Scientist: The target is a fungal peptidylprolyl isomerase, with this sequence: MVNLTIEYLRHGDGVFFPKPGDAVKIHYTGKLQSGLVFDSSVERNDAFIMIIGRGRAIRGWEEAILQISLGSKVLLTVPPELAYGSRGFPPHIPPNATLLFEVELLELNGLGYTDPISTVGNGSHA

The starting minibinder is: PLFYGFKSDKEVYDFVKKNGIPLDIDFESFKKAMKENNPDLNKFDDAEMRVLYDKLKKQRKKEQQ

Co-folded model of the target and the binder:
């Protein structure tokens, strides 16, 4: 049976969760189980923005991102049934590939995350 | 692809230049021009098109520096 898993590397605010139709700003790195990176917004230094809940991303993303709060950093394990299935996406994604994504939810509808620890010294700027 | 559409500001910018779309285009004209040049965007609503337009503006500013 296919299982999408979400492992927390850092918990977010626990308050603001994306809903269908929200704009999300994300940094991500996608890897095959072999460790080969096939896509990364971090490597581009260009955070990715999309409207969630419109079916514009693979199903694993559409399901997982709705479950994490603003500021979360997670490792997603996405089975092929929620990604590219038995077809894959040649030449980069082989058939029946389980994909690993490190995903950080940076903003939700323009609202940025301020980590309470990171603002201890000076968090008064607008 | 992981995401249906454009993954980066540069991809949007390069697509706009490749297709002869003015870099200083207004949003309504941008929507029309982008959809004329990539029919896969026909499903995109205004919020999704605004994301792409903002990507264009951000990359345009970067290229001017």
């Amino acid at each position: 049976m296919v299982n999408l898993t979400i492992e927390y590397l850092r918990h977010g605010d626990g308050v603001f969760f994306p809903k269908p139709g929200d704009a999300v700003k994300i940094h991500y790195t996608g890897k095959l189980q072999s460790g080969l990176v096939f896509d990364s917004s971090v490597e581009r230094n260009d955070a990715f923005i999309m409207i969630i809940g419109r079916g514009r991303a693979i199903r694993g993303w559409e399901e997982a991102i709705l479950q994490i709060s603003l500021g979360s950093k997670v490792l997603l394990t996405v089975p092929p049934e929620l990604a590219y299935g038995s077809r894959g996406f040649p030449p980069h994604i082989p058939p029946n590939a389980t994909l690993l994504f490190e995903v950080e939810l940076l903003e939700l509808n323009g609202l940025g995350y301020t980590d309470p620890i990171s603002t201890v010294g000076n968090g008064s700027h607008a | 692809p992981l995401f249906y559409g454009f993954k980066s500001d540069k991809e949007v910018y390069d697509f706009v230049k490749k297709n002869g779309i003015p870099l200083d285009i207004d949003f309504e004209s941008f929507k029309k021009a982008m959809k004329e040049n990539n029919p896969d965007l026909n499903k995109f609503d205004d919020a999704e098109m605004r994301v792409l337009y903002d990507k264009l503006k951000k990359q345009r500013k970067k290229e001017q520096q």

Colleague: All structures and binding outcomes here are computed predictions, not measurements.

Scientist: What does Leu2Tyr do in the binder's opening loop?

Colleague: Predicted binding is essentially unchanged, so the starting design remains the incumbent. Leu2 sits among the target's Tyr28, Ile58, Trp61 and Phe101, with a backbone hydrogen bond to Ile58. Tyrosine gives those up and rests against Tyr84. The binder's Pro1 and Phe3 reach the target's Phe101 and Trp61 instead, which may compensate.

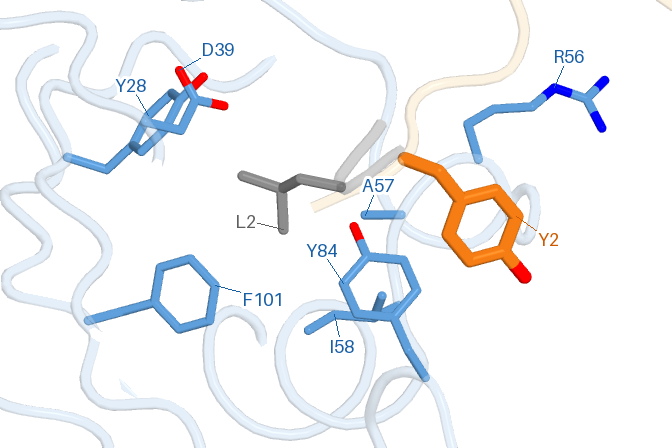
Leu2Tyr near the target's Tyr28, Ile58 and Tyr84, with the old side chain gray, the new one orange and target residues blue. Throughout, dashed lines are the polar contacts of just the one model drawn; the description keeps to bonds found in a majority of the models.

Scientist: And Phe3Gln + Val51Ile?

Colleague: That mutant is predicted to improve binding and becomes the incumbent. Phe3 lay against the target's Phe48, Met50 and Arg56, whereas Gln3 hydrogen-bonds to the backbone of Gly55, Arg56 and Ala57. The binder's Pro1 now meets the target's Tyr28 and Trp61 and makes a backbone bond with Ile58. In helix 3, the larger isoleucine adds the target's Met50 to existing contacts with Ile49 and Ile51. Either swap could be responsible.

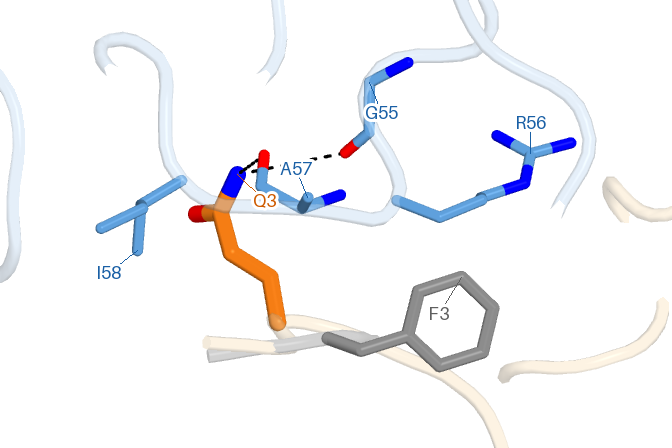
Phe3Gln beside the target's Gly55 to Ile58, with the old binder laid onto the new pose.

Scientist: How does Pro1Leu + Glu48Gly fare?

Colleague: It is far less likely to bind, by the model, and has no reliable placement. It removes both the proline lodged among the target's aromatic rings and the glutamate paired with the target's Arg56. Glycine may also loosen helix 3.

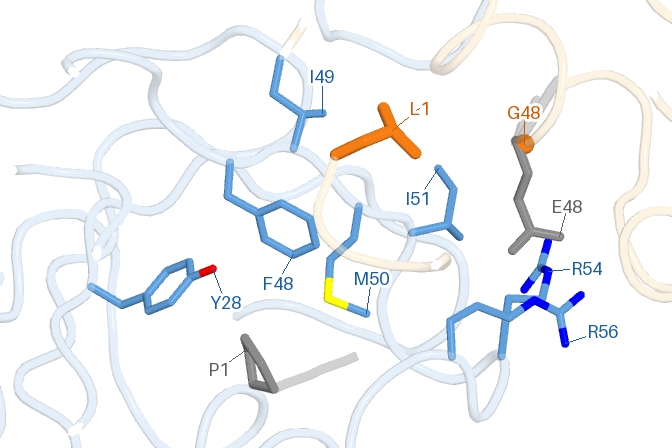
Pro1Leu + Glu48Gly laid onto the earlier pose, near the target's Tyr28, Ile51 and Arg56.

Scientist: What about Asp54Thr, in helix 3?

Colleague: Expected affinity stays about level, and the swap is not kept. Neither side chain touches the target consistently, which probably explains the indifference.

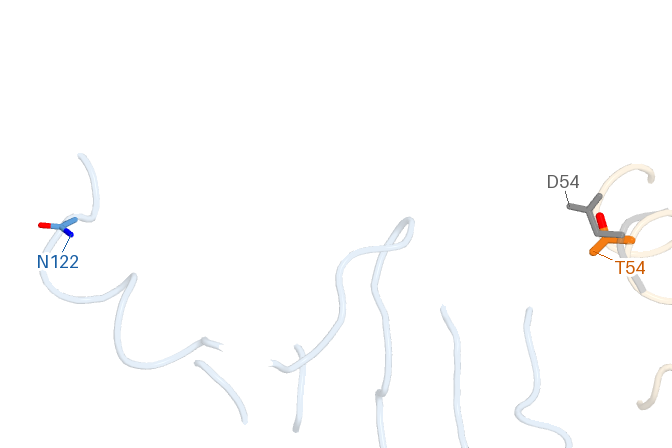
Asp54Thr, shown with the target's Asn122.

Scientist: Suppose we take Lys7Leu + Asp9His + Phe44Asp.

Colleague: The model predicts severely impaired binding, with no trustworthy pose. Leucine cannot replace Lys7's salt bridge to the target's Asp39, and aspartate lacks the ring that Phe44 lays against the target's Arg56. Histidine's effect beside the target's Asp46 cannot be separated from these.

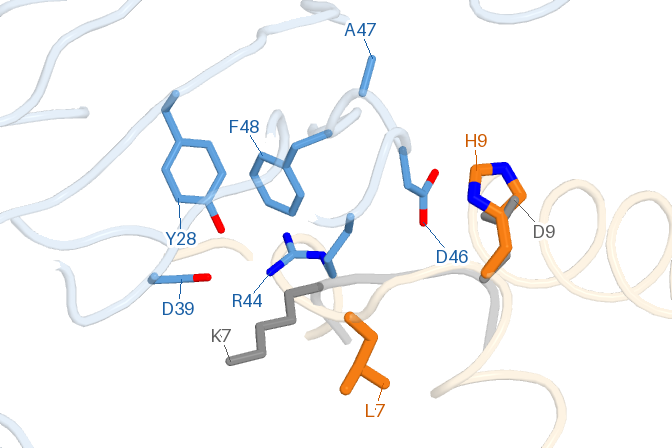
Lys7Leu and Asp9His laid onto the earlier pose, near the target's Asp39, Arg44 and Asp46.

Scientist: What happens with Asp9Ser alone?

Colleague: It is expected to enhance affinity, and becomes the incumbent. Asp9, in helix 1, put a negative charge close to the target's Asp46. Serine keeps the backbone hydrogen bond to that residue and adds one through its hydroxyl, while the binder's Lys58 gains a salt bridge to it. Trading repulsion for a hydrogen bond plausibly explains the gain.

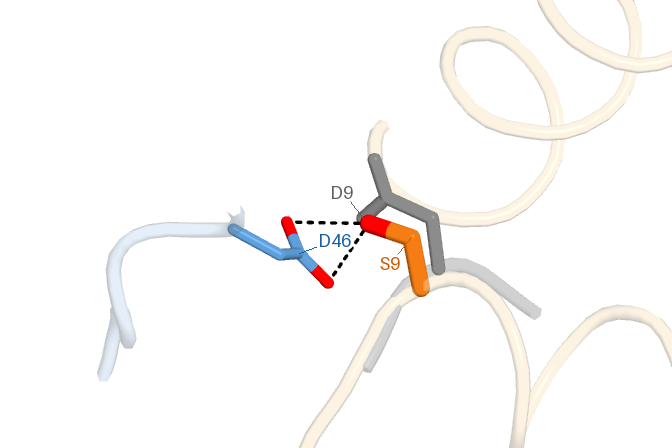
Asp9Ser beside the target's Asp46.

Scientist: And Phe44Leu, in the loop before helix 3?

Colleague: This swap is predicted to impair binding, so Phe44 stays. Leucine still touches the target's Arg56, but the binder's Gln3 loses its bond to the target's Gly55, and Tyr4 its backbone bond with Arg56. The flat ring may hold the arginine where the opening loop can engage it.

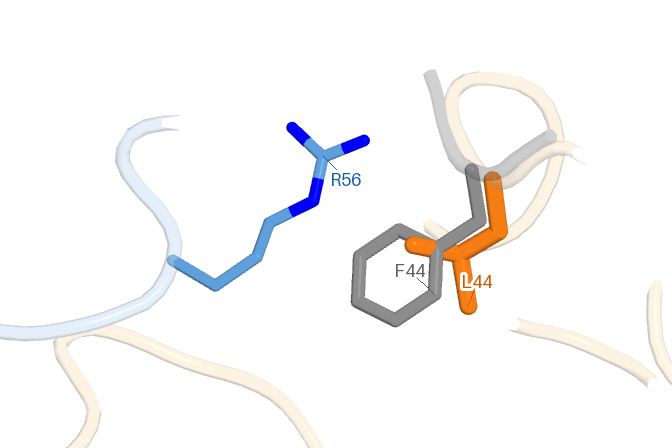
Phe44Leu beside the target's Arg56.

Scientist: Where does Leu2Phe + Gln3Leu + Glu48His lead?

Colleague: To a steep fall in expected affinity, and no dependable pose. Leu2, which now rests on the target's Phe48 and Arg56, becomes bulkier. Leucine at 3 cannot make glutamine's side-chain hydrogen bonds, and histidine at 48 removes the negative charge facing the target's Arg56. Any of these could contribute.

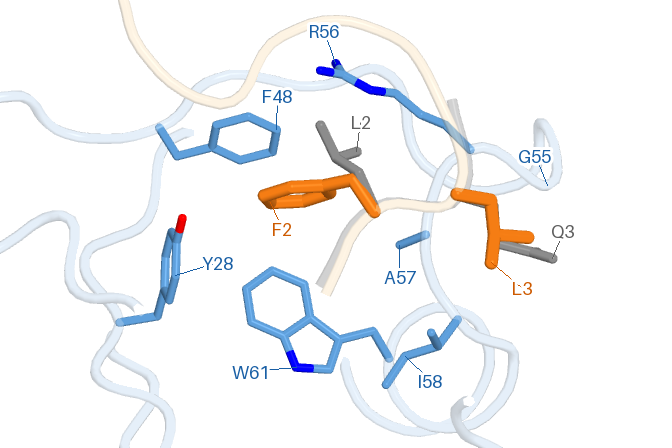
Leu2Phe and Gln3Leu near the target's Phe48 and Gly55 to Ile58.

Scientist: How about Pro1Met + Gln3Ala?

Colleague: By the model, it is less likely to bind. Methionine gives up proline's contacts with the target's Tyr28, Trp61 and Phe101, only grazing Asp39 and Arg56. Alanine merely brushes Arg56 and Ala57, without glutamine's hydrogen bonds. The loop seems to lose two anchors together.

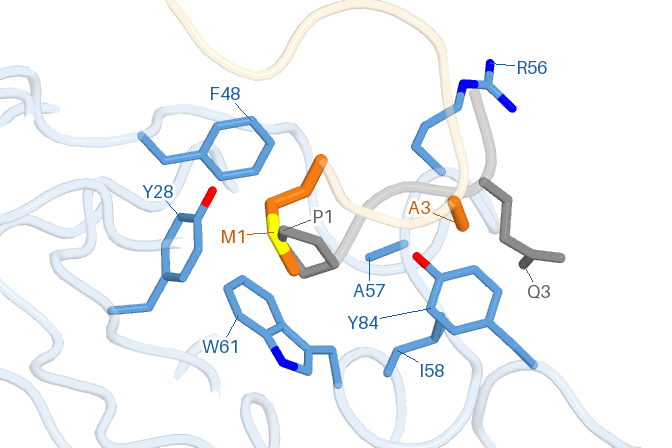
Pro1Met + Gln3Ala near the target's Tyr28, Arg56 and Trp61, with the old binder laid onto the new pose.

Scientist: What comes of Gln3Arg + Glu48Asp + Ile51Phe?

Colleague: Binding is predicted to be badly impaired, and the model cannot place the binder with confidence. Arginine brings positive charge near the target's Arg56, the shorter aspartate may not reach that residue, and phenylalanine may crowd the target's Ile49 to Ile51. Without a pose, these remain guesses.

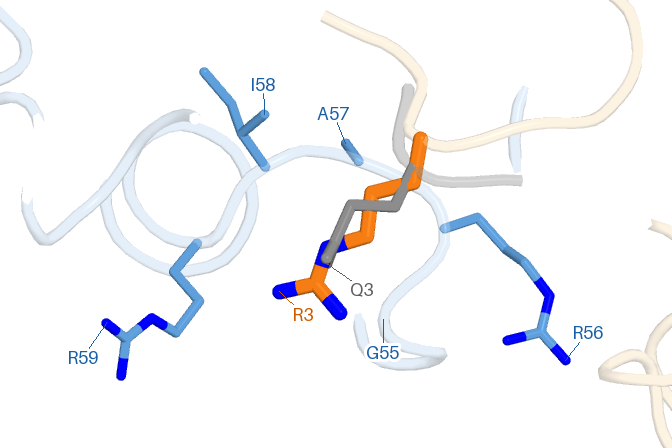
Gln3Arg near the target's Gly55 to Arg59.

Scientist: And Gln3His + Ser9Pro + Ala47Val?

Colleague: Together they are expected to reduce affinity. His3 keeps the backbone bond with the target's Arg56 and touches Ile58 and Tyr84, but loses the bonds to Gly55 and Ala57. Pro9, having no hydroxyl or backbone NH, only leans on the target's Asp46. Val47 makes fuller contact with the target's Ile51 than alanine did, apparently too little to compensate.

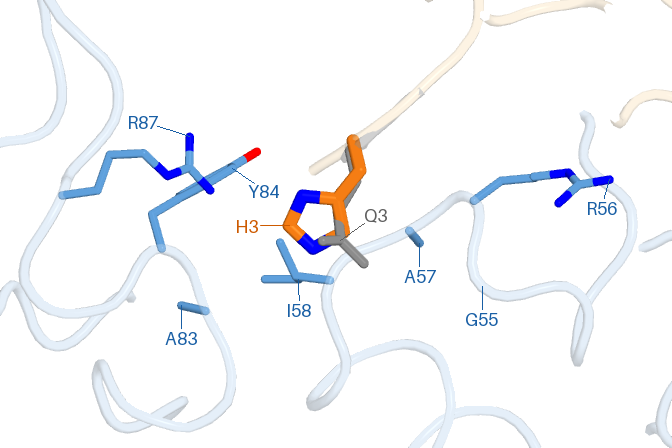
Gln3His near the target's Arg56, Ile58 and Tyr84.

Scientist: What does the model make of Ser9Lys + Lys43Pro + Lys55Arg?

Colleague: It finds this mutant much less likely to bind, with no convincing pose. Ser9's hydroxyl bond to the target's Asp46 goes, and proline may distort the loop where Lys43's backbone bonds to the target's Arg56. Lys55 only skims the target's Ala47 and Ile49, so its contacts say little.

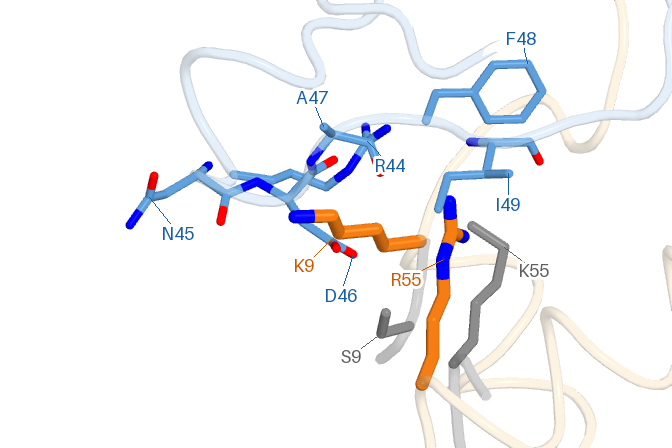
Ser9Lys and Lys55Arg laid onto the earlier pose, near the target's Asp46, Ala47 and Ile49.

Scientist: How does Leu2Val + Lys7Arg + Lys43Ser compare?

Colleague: Predicted binding improves, making this the incumbent. Val2 keeps contact with the target's Phe48 but leaves Arg56, and the binder's Pro1 now reaches Phe48 too. Arg7 preserves the salt bridge to the target's Asp39, though it still lies near the like-charged Arg44. Ser43 removes a positive charge by the target's Arg56 and adds a side-chain hydrogen bond to it. That looks favorable, but no swap is isolated.

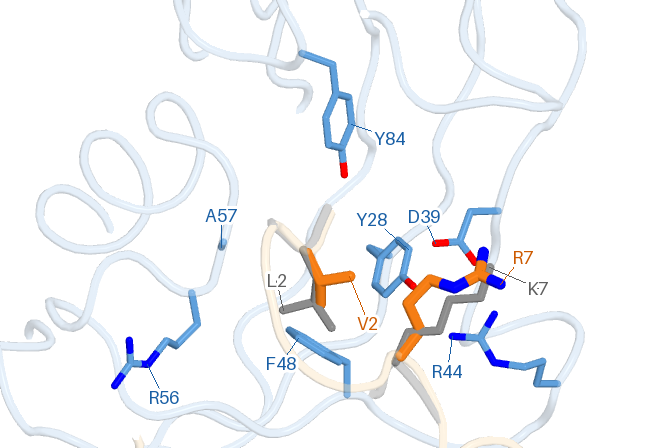
Lys7Arg and Leu2Val near the target's Asp39, Arg44 and Phe48.

Scientist: What about Pro1Ile + Phe44Glu?

Colleague: Expected affinity drops sharply, and no pose is credible. Proline's fit against the target's Tyr28, Phe48 and Trp61 is lost along with the ring on Arg56. Glutamate could in principle pair with that arginine, but it does not rescue this mutant.

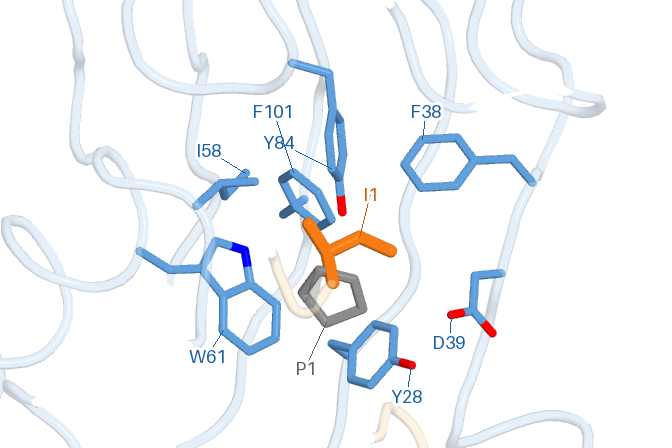
Pro1Ile near the target's Tyr28, Ile58 and Trp61.

Scientist: And Pro1Leu + Ser43Ala + Ala47Gly?

Colleague: The combination is predicted to impair binding greatly. Leu1 retains proline's aromatic neighbors, but exchanges the backbone bond with the target's Ile58 for one to Tyr84. Ala43 loses both of serine's bonds to the target's Arg56, and the binder's Tyr4 loses its own. Gly47 drops a slight contact with the target's Ile51. Filling the pocket with a nonpolar group seems insufficient by itself.

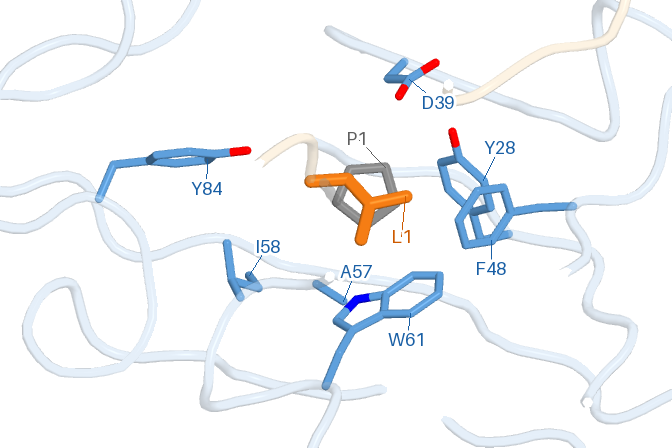
Pro1Leu among the target's Tyr28, Phe48, Ile58 and Trp61.

Scientist: What is the outcome for Phe6Trp + Lys10Arg + Glu48Gln?

Colleague: Binding becomes far less likely, by the model, and the placement is uncertain. Phe6 and Lys10 have only glancing contact with the target's Phe48 and Asp46, respectively. Glutamine keeps glutamate's shape but lacks the charge for a salt bridge to the target's Arg56. That is one suspect, though tryptophan's bulk could also matter.

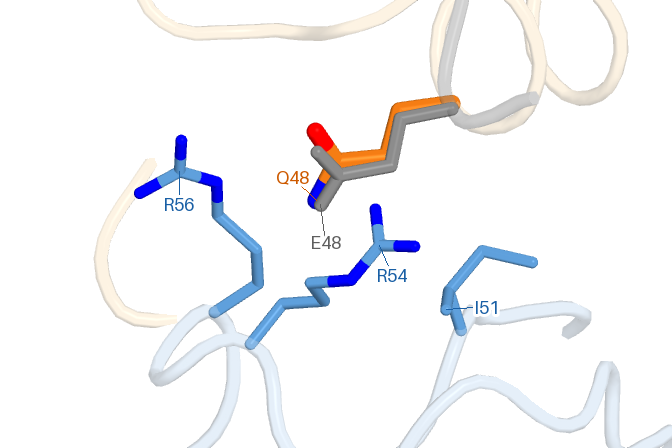
Glu48Gln near the target's Ile51, Arg54 and Arg56.

Scientist: What does Phe6Ala do alone?

Colleague: It is expected to reduce affinity substantially. Phe6 scarcely meets the target's Phe48 and alanine makes only faint contacts, so direct contact does not explain it. Elsewhere, Pro1 loses the target's Phe48, Val2 its bond to Tyr84, and Gln3 its bond to Gly55, although the binder's Lys55 gains a bond to the target's Ile49. The ring may brace the binder's opening loop.

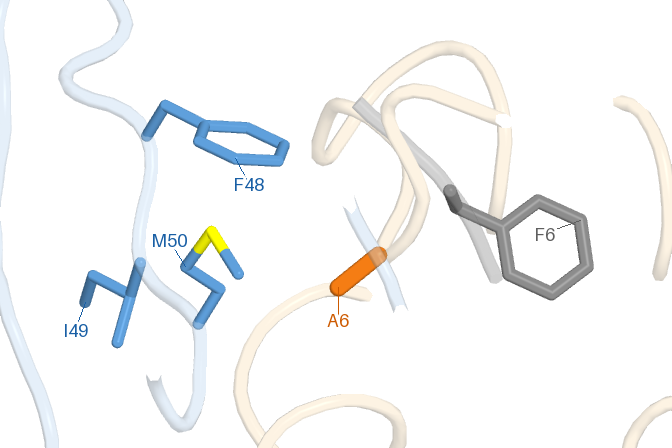
Phe6Ala near the target's Phe48, Ile49 and Met50, with the old binder laid onto the new pose.

Scientist: And Glu48Lys?

Colleague: The prediction is a large loss of binding, with no settled pose. Glu48 lies against the target's Ile51, Arg54 and Arg56, forming a salt bridge with Arg56. Lysine reverses the charge beside two arginines, so repulsion probably replaces attraction.

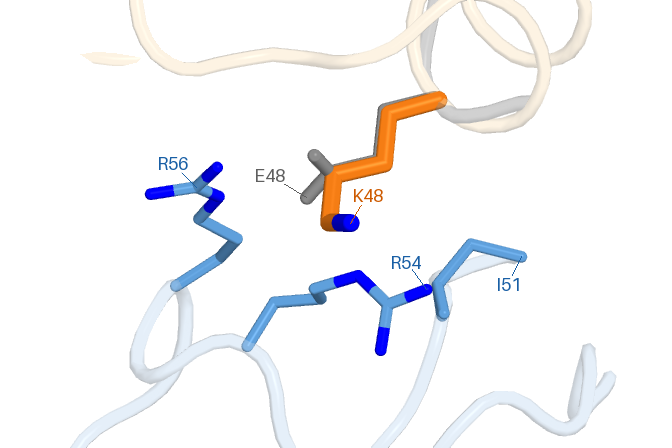
Glu48Lys laid onto the earlier pose, near the target's Ile51, Arg54 and Arg56.

Scientist: Which design comes out best overall?

Colleague: The one carrying Leu2Val + Phe3Gln + Lys7Arg + Asp9Ser + Lys43Ser + Val51Ile. It has a confidently modelled interface and is predicted to bind far better than the start. Its sequence is: PVQYGFRSSKEVYDFVKKNGIPLDIDFESFKKAMKENNPDLNSFDDAEMRILYDKLKKQRKKEQQ

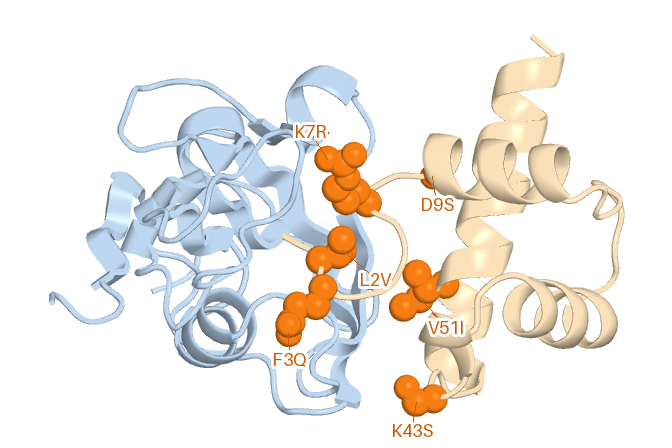
The final complex, with the target pale blue, the binder pale orange and side chains that differ from the start as orange spheres.

Scientist: So what does this target want from a binder?

Colleague: The predictions favor an opening loop with Pro1 among the target's Tyr28, Phe48 and Trp61, a modest nonpolar residue at 2, and Gln3 bonding to the target's backbone from Gly55 to Ala57. Phe6 appears to support that loop.

Around the target's Arg56, they favor serine at binder position 43, an aromatic ring at 44 and glutamate at 48, with Asp45 pairing with the target's Arg54. A positive residue at 7 suits the target's Asp39, while Ser9 and Lys58 suit its Asp46. An aliphatic side chain at 51 covers the target's Ile49 to Ile51.

Single swaps argue against a positive charge at 48, a negative one at 9, and removing the rings at 6 or 44. Replacing Pro1 or Gln3 also looks risky, though that evidence comes only from combined swaps.